# Antibody Fv variants against a Devosiaceae nucleoside-diphosphate kinase

The target was nucleoside-diphosphate kinase from Devosiaceae, possibly a single domain of it.

Target sequence: MSDLPQFVMTDRDYAILRGIAMARPSGERGYFDLLRHKLVQADIVESDQIDPGVVTMNSQVRYRVGDGRWLEHKLVLGAAREIIGQTVSLRSLYGLALLGMRDEQEFTYDAELGPVTVSSVLYQPEADAEIVDYGRARMWRGQ

Starting Fv, numbered sequentially along each chain: VH: QVQLVQSGAEVKKPGSSVKVSCKASGGDFTDSSMHWVRQAPGQGLEWIGRIDPEDGETNYNQKFKGRATITADKSTSTAYMELSSLRSEDTAVYYCARDLVEDYEVVMYWGQGTLVTVSS VL: QIQLTQSPSSLSASVGDRVTITCSASSSVDFLYWYQQKPGKAPKAWIYYTKYLQSGVPSRFSGSGSGTDYTLTISSLQPEDFATYYCQQLDEEPSTFGGGTKVEIK

Computed backbone of the complex, before any changes:
Amino acid sequence: MSDLPQFVMTDRDYAILRGIAMARPSGERGYFDLLRHKLVQADIVESDQIDPGVVTMNSQVRYRVGDGRWLEHKLVLGAAREIIGQTVSLRSLYGLALLGMRDEQEFTYDAELGPVTVSSVLYQPEADAEIVDYGRARMWRGQ
Amino acid sequence: QVQLVQSGAEVKKPGSSVKVSCKASGGDFTDSSMHWVRQAPGQGLEWIGRIDPEDGETNYNQKFKGRATITADKSTSTAYMELSSLRSEDTAVYYCARDLVEDYEVVMYWGQGTLVTVSS
Amino acid sequence: QIQLTQSPSSLSASVGDRVTITCSASSSVDFLYWYQQKPGKAPKAWIYYTKYLQSGVPSRFSGSGSGTDYTLTISSLQPEDFATYYCQQLDEEPSTFGGGTKVEIK
């Protein structure tokens, strides 16, 4: 029995994953199997209700793959610019695995890839978007 | 910049076939499916089908199954839609469209449209 | 197949008016798209996933809904908003469109 962790996502990040899946309904194994798995398992919340320890798009994440060294990358959507850009792409298997994971969480979805371990979320845009909230006026008007 | 450019307008006789081309530029042709949609004069939009250009997998609206054939050529980044056994009610503007995920958006890009007129 | 019914089929309104267009699905959908089409032009992506505006779409537009009932709202109609608006579902193939709502400015 595989105990897969609960993934939490903003509705915008979920919409992006859904768009990738729908663009390639018969997409190749590995990546698209994980993508569809996360779409089924994700717990969707509004951006202002996501826990700051969850990896979201444009989060800076400290993580490792297998027993490799720790990496600190920003999760982005565009084509991966290798290590020099200090980014990891959502279009890569590693980037997909990170989205929706929590700090201090480990997840193995593919024995060949090995576990992906998140140490911490160093920066989450949703958490940094806090502005004084007098009632519920700040959701779209955080400018 | 993503762009879809379609072949020119066509006039066809009933019972013949038409093949419309759609050339994609900008981005990777195989990143997303290509859809075909038509619009008869003064009417709404009707989905014909789509192809995944990576593996050639297609799906069709049942209304067009047996008459529509969608193909793709990766080497030229071009998709094609062929409609056979044409009738006057097939007179329409035919669009290709592809959905892409760019940054935080799901964007549907449309070709300029190809008018197909079926008349005797 | 999921059928989408748009209402009204056409409307006429003054600059500054609030306009609401509805789209009702024959069964529940998660993802509804809106398109703007002007005469002689291809449709333009306008709203994706029910409520997210495409880049360049003015903030007077909004989308809402869930399940079977969806709306597009224009808070203060402008002359450039003259167009036909279509909803589309992409949850199931065949993908389907609403019949369209033509918005005319008085």
């Amino acid at each position: 029995m595989s105990d897969l962790p609960q993934f939490v996502m903003t509705d915008r990040d979920y919409a992006i994953l859904r768009g990738i899946a729908m663009a390639r309904p018969s997409g190749e194994r590995g990546y698209f199997d994980l993508l569809r798995h996360k779409l089924v398992q994700a717990d969707i919340v509004e951006s202002d209700q996501i826990d700051p320890g969850v990896v979201t798009m444009n989060s800076q994440v400290r993580y490792r793959v297998g027993d490799g060294r720790w990496l600190e990358h920003k999760l982005v959507l565009g084509a991966a610019r290798e290590i020099i850009g200090q980014t990891v792409s959502l279009r890569s298997l590693y980037g997909l695995a990170l989205l929706g994971m929590r700090d201090e969480q480990e997840f193995t979805y593919d024995a060949e890839l090995g576990p992906v371990t998140v140490s911490s979320v160093l920066y989450q845009p949703e958490a940094d978007a806090e502005i004084v909230d007098y009632g519920r006026a700040r959701m779209w008007r955080g400018q | 910049q993503v762009q879809l450019v379609q072949s020119g307008a066509e006039v066809k006789k009933p019972g013949s076939s038409v093949k419309v081309s759609c050339k994609a530029s900008g981005g990777d042709f195989t990143d997303s499916s290509m859809h075909w949609v038509r619009q008869a004069p003064g009417q709404g939009l009707e989905w014909i089908g789509r192809i995944d250009p990576e593996d050639g997998e297609t799906n069709y609206n049942q209304k067009f199954k047996g008459r529509a054939t969608i193909t793709a050529d990766k080497s030229t980044s071009t998709a094609y839609m062929e409609l056979s056994s044409l009738r006057s009610e097939d007179t329409a503007v035919y669009y290709c469209a592809r959905d892409l995920v760019e940054d935080y958006e799901v964007v549907m890009y449309w070709g300029q449209g190809t008018l197909v007129t079926v008349s005797s | 197949q999921i059928q989408l019914t748009q209402s009204p089929s056409s409307l006429s309104a003054s600059v500054g008016d609030r306009v609401t267009i509805t789209c009702s699905a024959s069964s529940s959908v998660d993802f509804l798209y809106w398109y703007q089409q002007k005469p002689g032009k291809a449709p333009k992506a306008w709203i994706y996933y029910t409520k997210y505006l495409q880049s360049g779409v003015p903030s007077r537009f909004s989308g809402s809904g869930s399940g079977t009932d969806y709306t597009l709202t224009i808070s203060s109609l402008q002359p450039e908003d003259f167009a036909t608006y279509y909803c589309q579902q992409l949850d199931e193939e065949p993908s389907t469109f609403g019949g369209g709502t033509k918005v005319e400015i008085k």

All structures and outcomes below were computed predictions, and none was confirmed by experiment.

## Heavy p.Asp31Arg/p.Ser33Phe

The first mutant changed two CDR-H1 residues of the starting design, the initial baseline. Heavy Asp31 only grazed target Ala23 and Arg24, while heavy Ser33 hydrogen-bonded to the Ala23 backbone through both its backbone and its side chain.

The pair underperformed in silico and was dropped. No reliable pose emerged, and the effects of reversed charge and added bulk could not be separated.

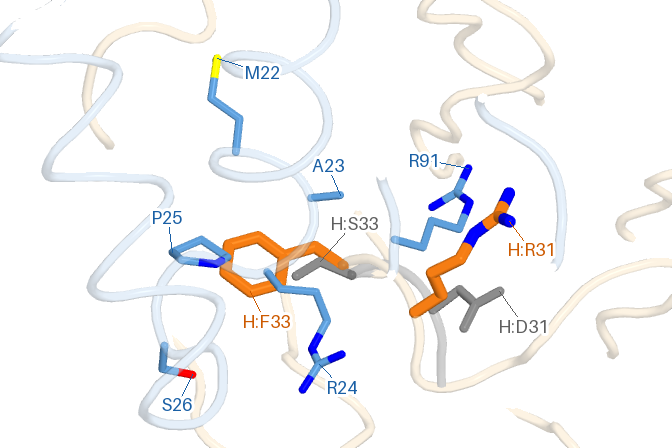
Heavy p.Asp31Arg/p.Ser33Phe overlaid on the baseline pose near target Ala23 and Arg24, with old side chains gray, new ones orange and target residues blue. Each close-up shows one of several predicted models, with close polar atoms joined by dashes; the discussion ignores those that don't recur across predictions.

## Heavy p.Asp103Lys

This substitution reversed the charge of heavy Asp103, a CDR-H3 residue in marginal contact with target Leu77.

It was expected to hurt and was set aside. The mutant could not be placed with confidence. So faint a contact explained little, though lysine may have been unwelcome on a loop that approached target Arg12 and Arg91.

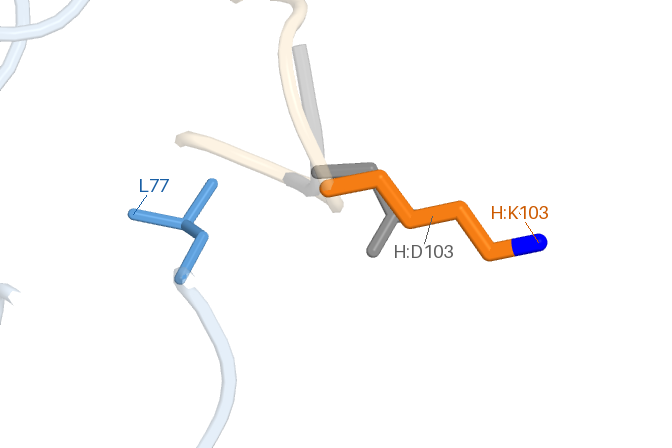
Heavy p.Asp103Lys overlaid on the baseline pose beside target Leu77.

## Heavy p.Ser33Ile

Here heavy Ser33 alone was replaced, exchanging the hydroxyl that bonded to target Ala23 for a branched hydrocarbon.

The mutant underperformed the baseline in silico, so serine stayed. The pose was uncertain, but isoleucine cannot form the side-chain hydrogen bond and probably needed more room.

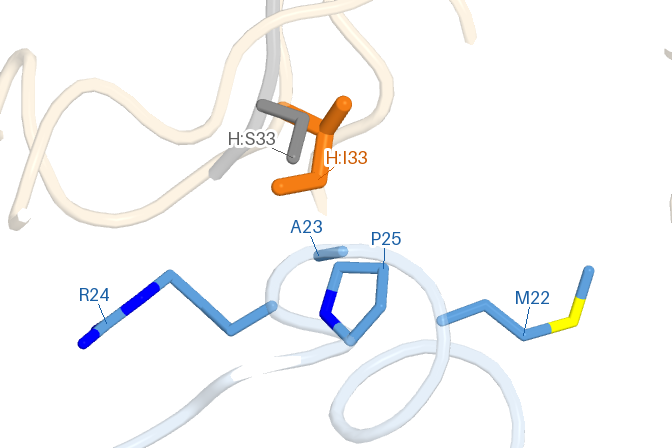
Heavy p.Ser33Ile overlaid on the baseline pose near target Met22, Ala23 and Pro25.

## Heavy p.Asp52Trp

In CDR-H2, heavy Asp52 formed a salt bridge with target Arg24 and a hydrogen bond with target Ser26. Tryptophan put a large, neutral ring in its place.

This mutant far outperformed the start in silico and became the baseline. The ring lay against target Arg24, Pro25, Ser26 and Gly27, suggesting that broad coverage of this loop could repay the lost polar bonds. Elsewhere, heavy Val106 gained contact with target Gly19, and light Phe31 with target Met22.

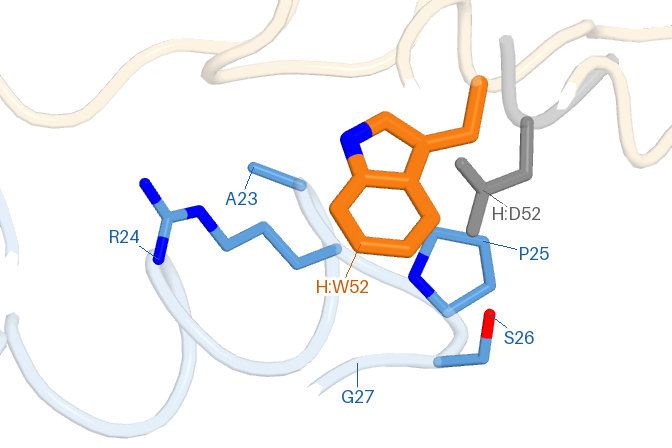
Heavy p.Asp52Trp beside target Arg24, Pro25, Ser26 and Gly27.

## Heavy p.Ser33Gln

Glutamine kept heavy position 33 polar but lengthened the side chain where serine had bonded to the backbone of target Ala23.

The substitution was expected to hurt badly and was not retained. No dependable pose was obtained. Together with the isoleucine result, this suggested that the site needed a short side chain and that polarity alone was insufficient.

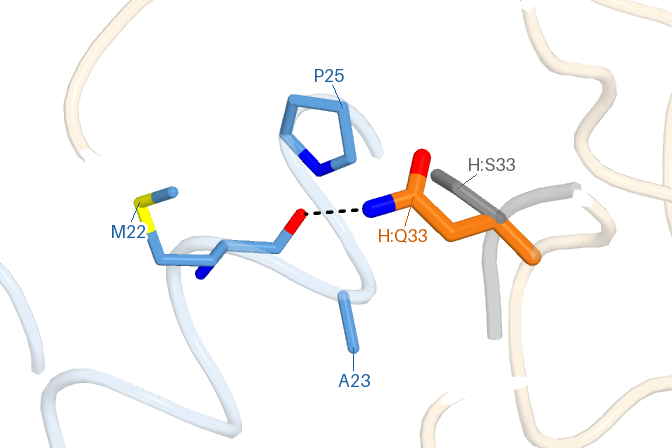
Heavy p.Ser33Gln near target Met22, Ala23 and Pro25.

## Heavy p.Trp52Asp/light p.Thr50Ala

Heavy Trp52, which covered the target loop from Arg24 to Gly27, returned to aspartate. In CDR-L2, light Thr50, which had no stable target contact, became alanine.

The combination outperformed the tryptophan baseline by a wide margin in silico and replaced it. Heavy Asp52 regained its bonds to target Arg24 and Ser26, and heavy Glu54 and Glu57 settled against those residues, respectively. Heavy Tyr104 left target Asn58 and Leu77 and met Arg12.

Because this mutant differed from the start only by light p.Thr50Ala, its advantage over the start belonged to that substitution. Alanine made no stable target contact either, so direct contacts did not explain the gain; it may have adjusted neighboring CDR-L2 residues. Heavy Trp52 was never tested alongside light Ala50.

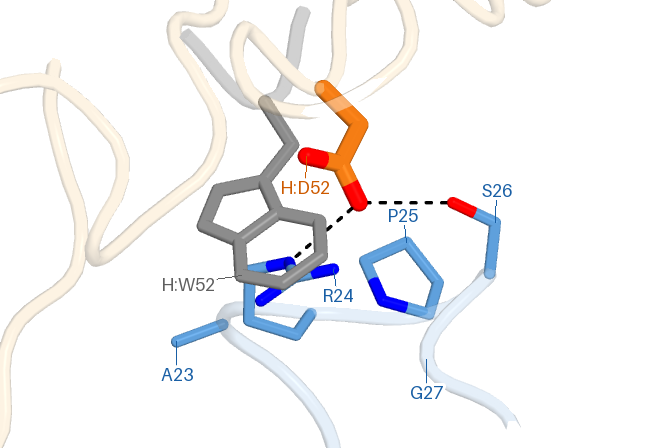
Heavy p.Trp52Asp beside target Arg24, Pro25, Ser26 and Gly27.

## Light p.Tyr49Ile

Light Tyr49 in CDR-L2 rested against Tyr14 and Ala15 of the target helix. Isoleucine made it smaller and aliphatic.

In silico, the mutant underperformed severely, and tyrosine was kept. Its placement was unresolved, but a branched side chain plausibly could not reproduce the ring's flat contact with the helix.

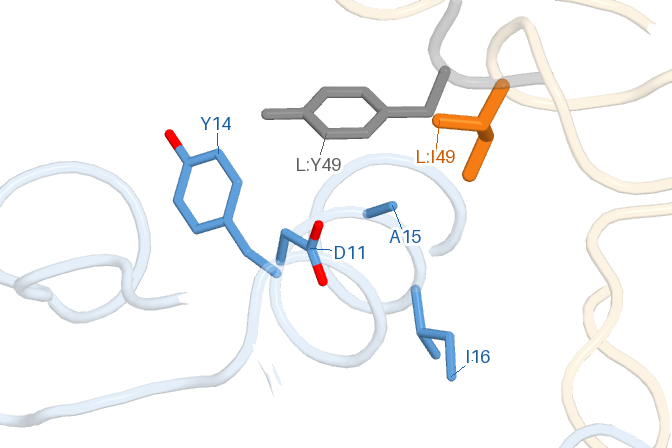
Light p.Tyr49Ile near target Asp11, Tyr14 and Ala15.

## Heavy p.Val101Ile/p.Tyr104Asp

Both substitutions fell in CDR-H3. Heavy Val101 nestled among target Ile16, Gly19, Ile20 and Leu77, with its backbone bonded to Arg91. Heavy Tyr104 touched target Arg12, Ile16 and Met57 and hydrogen-bonded to Arg12 and Asp13.

Together they were expected to hurt greatly, and neither was kept. Heavy Ile101 lacked the contacts with target Ile20 and Arg91, while heavy Asp104 made only a hydrogen bond to target Asn58. CDR-H2 packing also thinned. Poorer coverage of a largely hydrophobic patch was a likely cause, though neither substitution was tested alone.

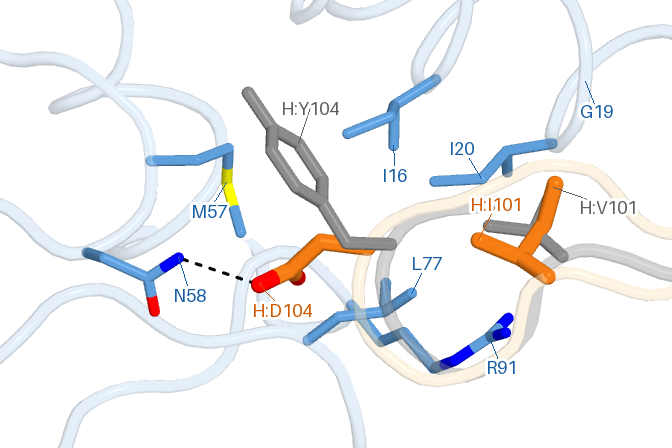
Heavy p.Val101Ile/p.Tyr104Asp among target Ile16, Ile20, Met57, Asn58, Leu77 and Arg91.

## Heavy p.Arg50Leu

Heavy Arg50 in CDR-H2 leaned on target Pro25 and was replaced by the shorter, uncharged leucine.

Leucine underperformed in silico, leaving the baseline unchanged. It made no lasting target contact, and heavy Asp52 and Glu57 lost their packing against target Arg24 and Ser26. Arginine's reach may have helped seat CDR-H2 against this loop.

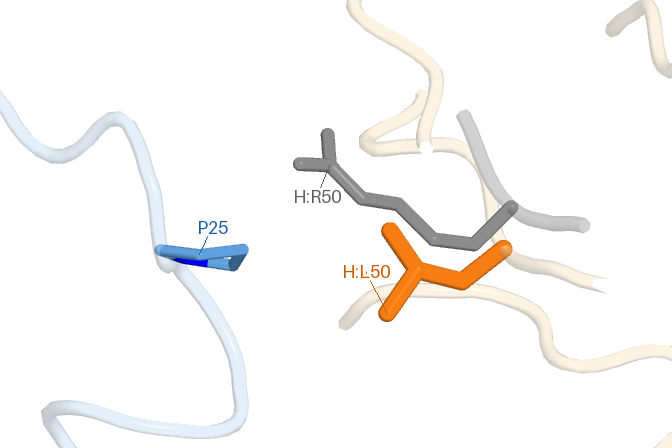
Heavy p.Arg50Leu beside target Pro25.

## Heavy p.Asp52Asn/light p.Tyr52Ala

This mutant neutralized heavy Asp52, the partner of target Arg24 and Ser26. It also truncated light Tyr52, which lay against target Arg12 and hydrogen-bonded to its backbone and to target Asp11.

The pair was expected to hurt substantially and was discarded. No trustworthy pose resulted. Weakening two separate parts of the interface may have been too costly, but each substitution's share was unknown.

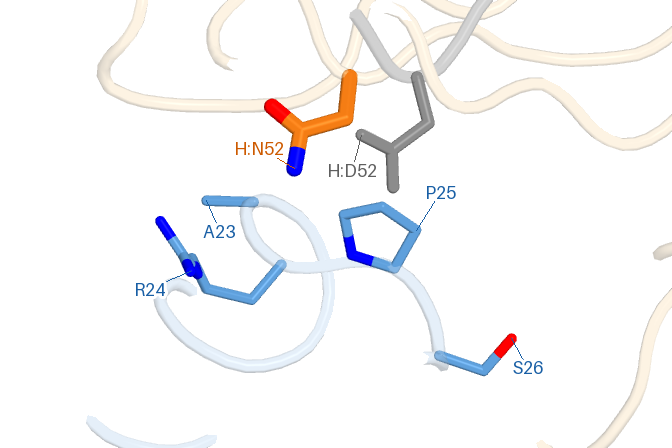
Heavy p.Asp52Asn near target Arg24, Pro25 and Ser26.

## Heavy p.Asp52Arg

Arginine placed a positive charge where heavy Asp52 had paired with target Arg24 and bonded to Ser26.

The mutant underperformed by a large margin in silico, so aspartate remained. Heavy Arg52 touched target Pro25 and Ser26 and kept a hydrogen bond to the latter, but the salt bridge vanished, as did heavy Glu54's contact with target Arg24. Since neutral tryptophan had done well without that bridge, repulsion from Arg24 seemed likelier than loss of the bridge alone.

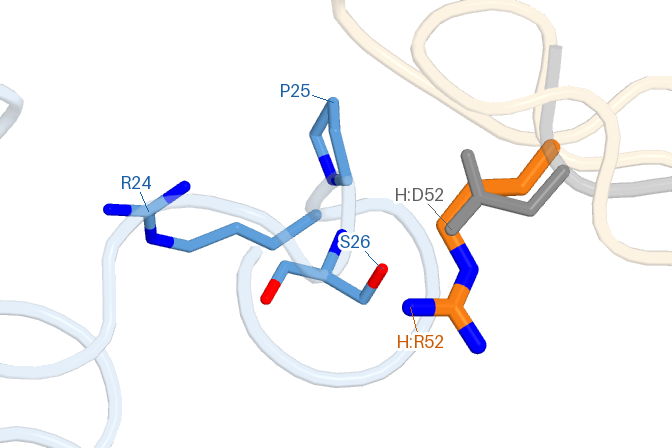
Heavy p.Asp52Arg beside target Arg24, Pro25 and Ser26.

## Heavy p.Ser33Tyr/p.Asp55Leu

Two hydrogen-bonding residues were replaced: heavy Ser33, which engaged target Ala23, and heavy Asp55 in CDR-H2, which engaged target Ser26.

Expected to hurt considerably, the pair was not carried forward. Heavy Tyr33 kept only the backbone bond to target Ala23, and heavy Leu55 touched target Ser26 without bonding. Heavy Asp52 and Glu54 lost their hold on target Arg24. Crowding by tyrosine would fit the other position 33 mutants, although leucine may have contributed.

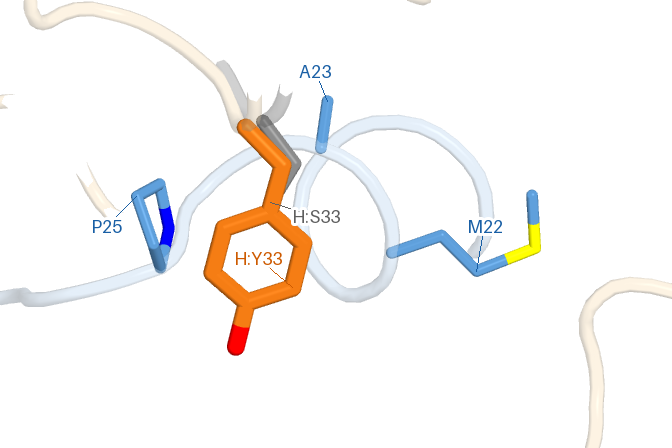
Heavy p.Ser33Tyr near target Met22, Ala23 and Pro25.

## Heavy p.Asp99Leu

Heavy Asp99 in CDR-H3 sat against target Ala23, at the end of the helix. Leucine offered similar branching without the charge.

This substitution was expected to help and joined the baseline. Heavy Leu99 contacted target Met22 instead. A hydrocarbon probably suited this nonpolar surface better than a carboxylate with no polar partner on the target.

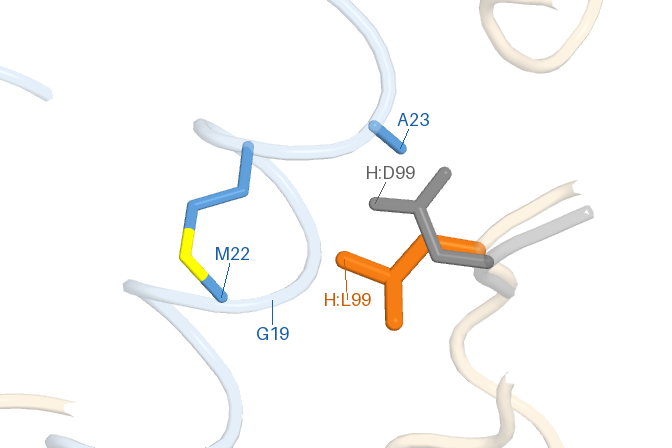
Heavy p.Asp99Leu near target Gly19, Met22 and Ala23.

## Light p.Tyr49Leu

Leucine replaced light Tyr49, which in this baseline spanned target Asp11, Tyr14 and Ala15.

The mutant underperformed in silico and was dropped. Light Leu49 kept target Ala15 and reached Arg18 but gave up Asp11 and Tyr14. Although light Tyr52 gained contacts, heavy Ser33, Tyr104 and Val106 lost some. As with isoleucine, an aliphatic side chain seemed a poor stand-in for the ring.

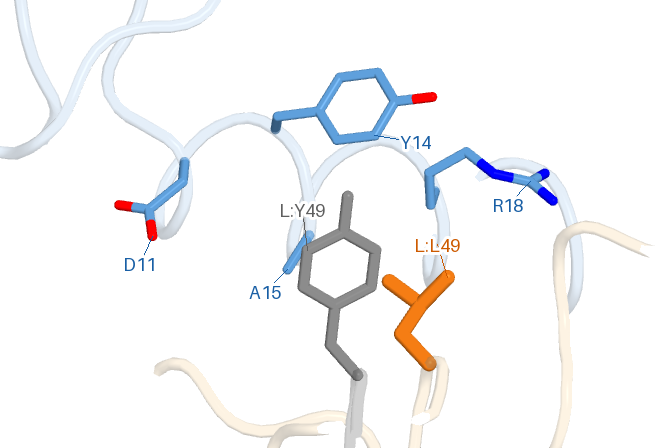
Light p.Tyr49Leu near target Asp11, Tyr14, Ala15 and Arg18.

## Heavy p.Asp99Leu/light p.Thr50Ala: the resulting design

The best design overall carried these two substitutions and far outperformed the start in silico, with a confidently predicted interface.

Final sequence: VH: QVQLVQSGAEVKKPGSSVKVSCKASGGDFTDSSMHWVRQAPGQGLEWIGRIDPEDGETNYNQKFKGRATITADKSTSTAYMELSSLRSEDTAVYYCARLLVEDYEVVMYWGQGTLVTVSS VL: QIQLTQSPSSLSASVGDRVTITCSASSSVDFLYWYQQKPGKAPKAWIYYAKYLQSGVPSRFSGSGSGTDYTLTISSLQPEDFATYYCQQLDEEPSTFGGGTKVEIK

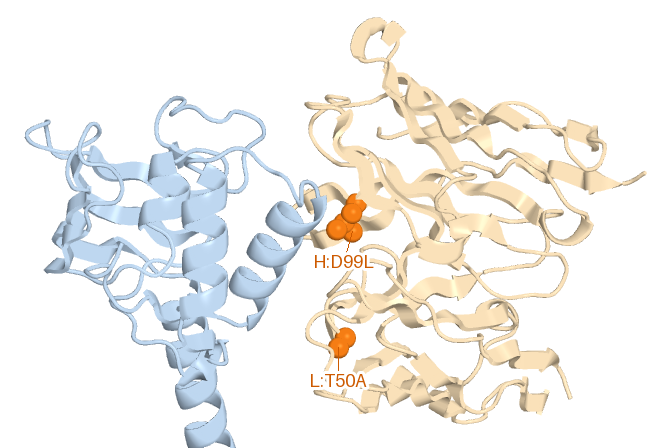
The final complex, with the target pale blue, the binder pale orange and the side chains of heavy Leu99 and light Ala50 as orange spheres.

## What the predictions favored

Along the target helix, the predictions favored nonpolar and aromatic side chains. Heavy Val101, Tyr104 and Val106 covered the patch around target Ile16, while heavy Leu99, light Phe31 and light Leu90 gathered around target Met22. Tyrosine was preferred at light position 49, as was alanine over threonine at light position 50, apparently for indirect reasons.

Polar partners bordered this core in the model. Light Lys51 paired with target Asp11 and Glu46, light Asp30 and Asp91 with target Arg18, and light Tyr48 and Tyr52 with target Arg12 and Asp11, respectively.

From target Ala23 to Gly27, the predictions favored a small serine at heavy position 33, arginine over leucine at heavy position 50, and either a salt-bridging aspartate or a broad tryptophan at heavy position 52. They argued against larger residues at heavy position 33, positive charge at heavy positions 52 and 103, aliphatic replacements for light Tyr49, and the combined heavy p.Val101Ile/p.Tyr104Asp substitution.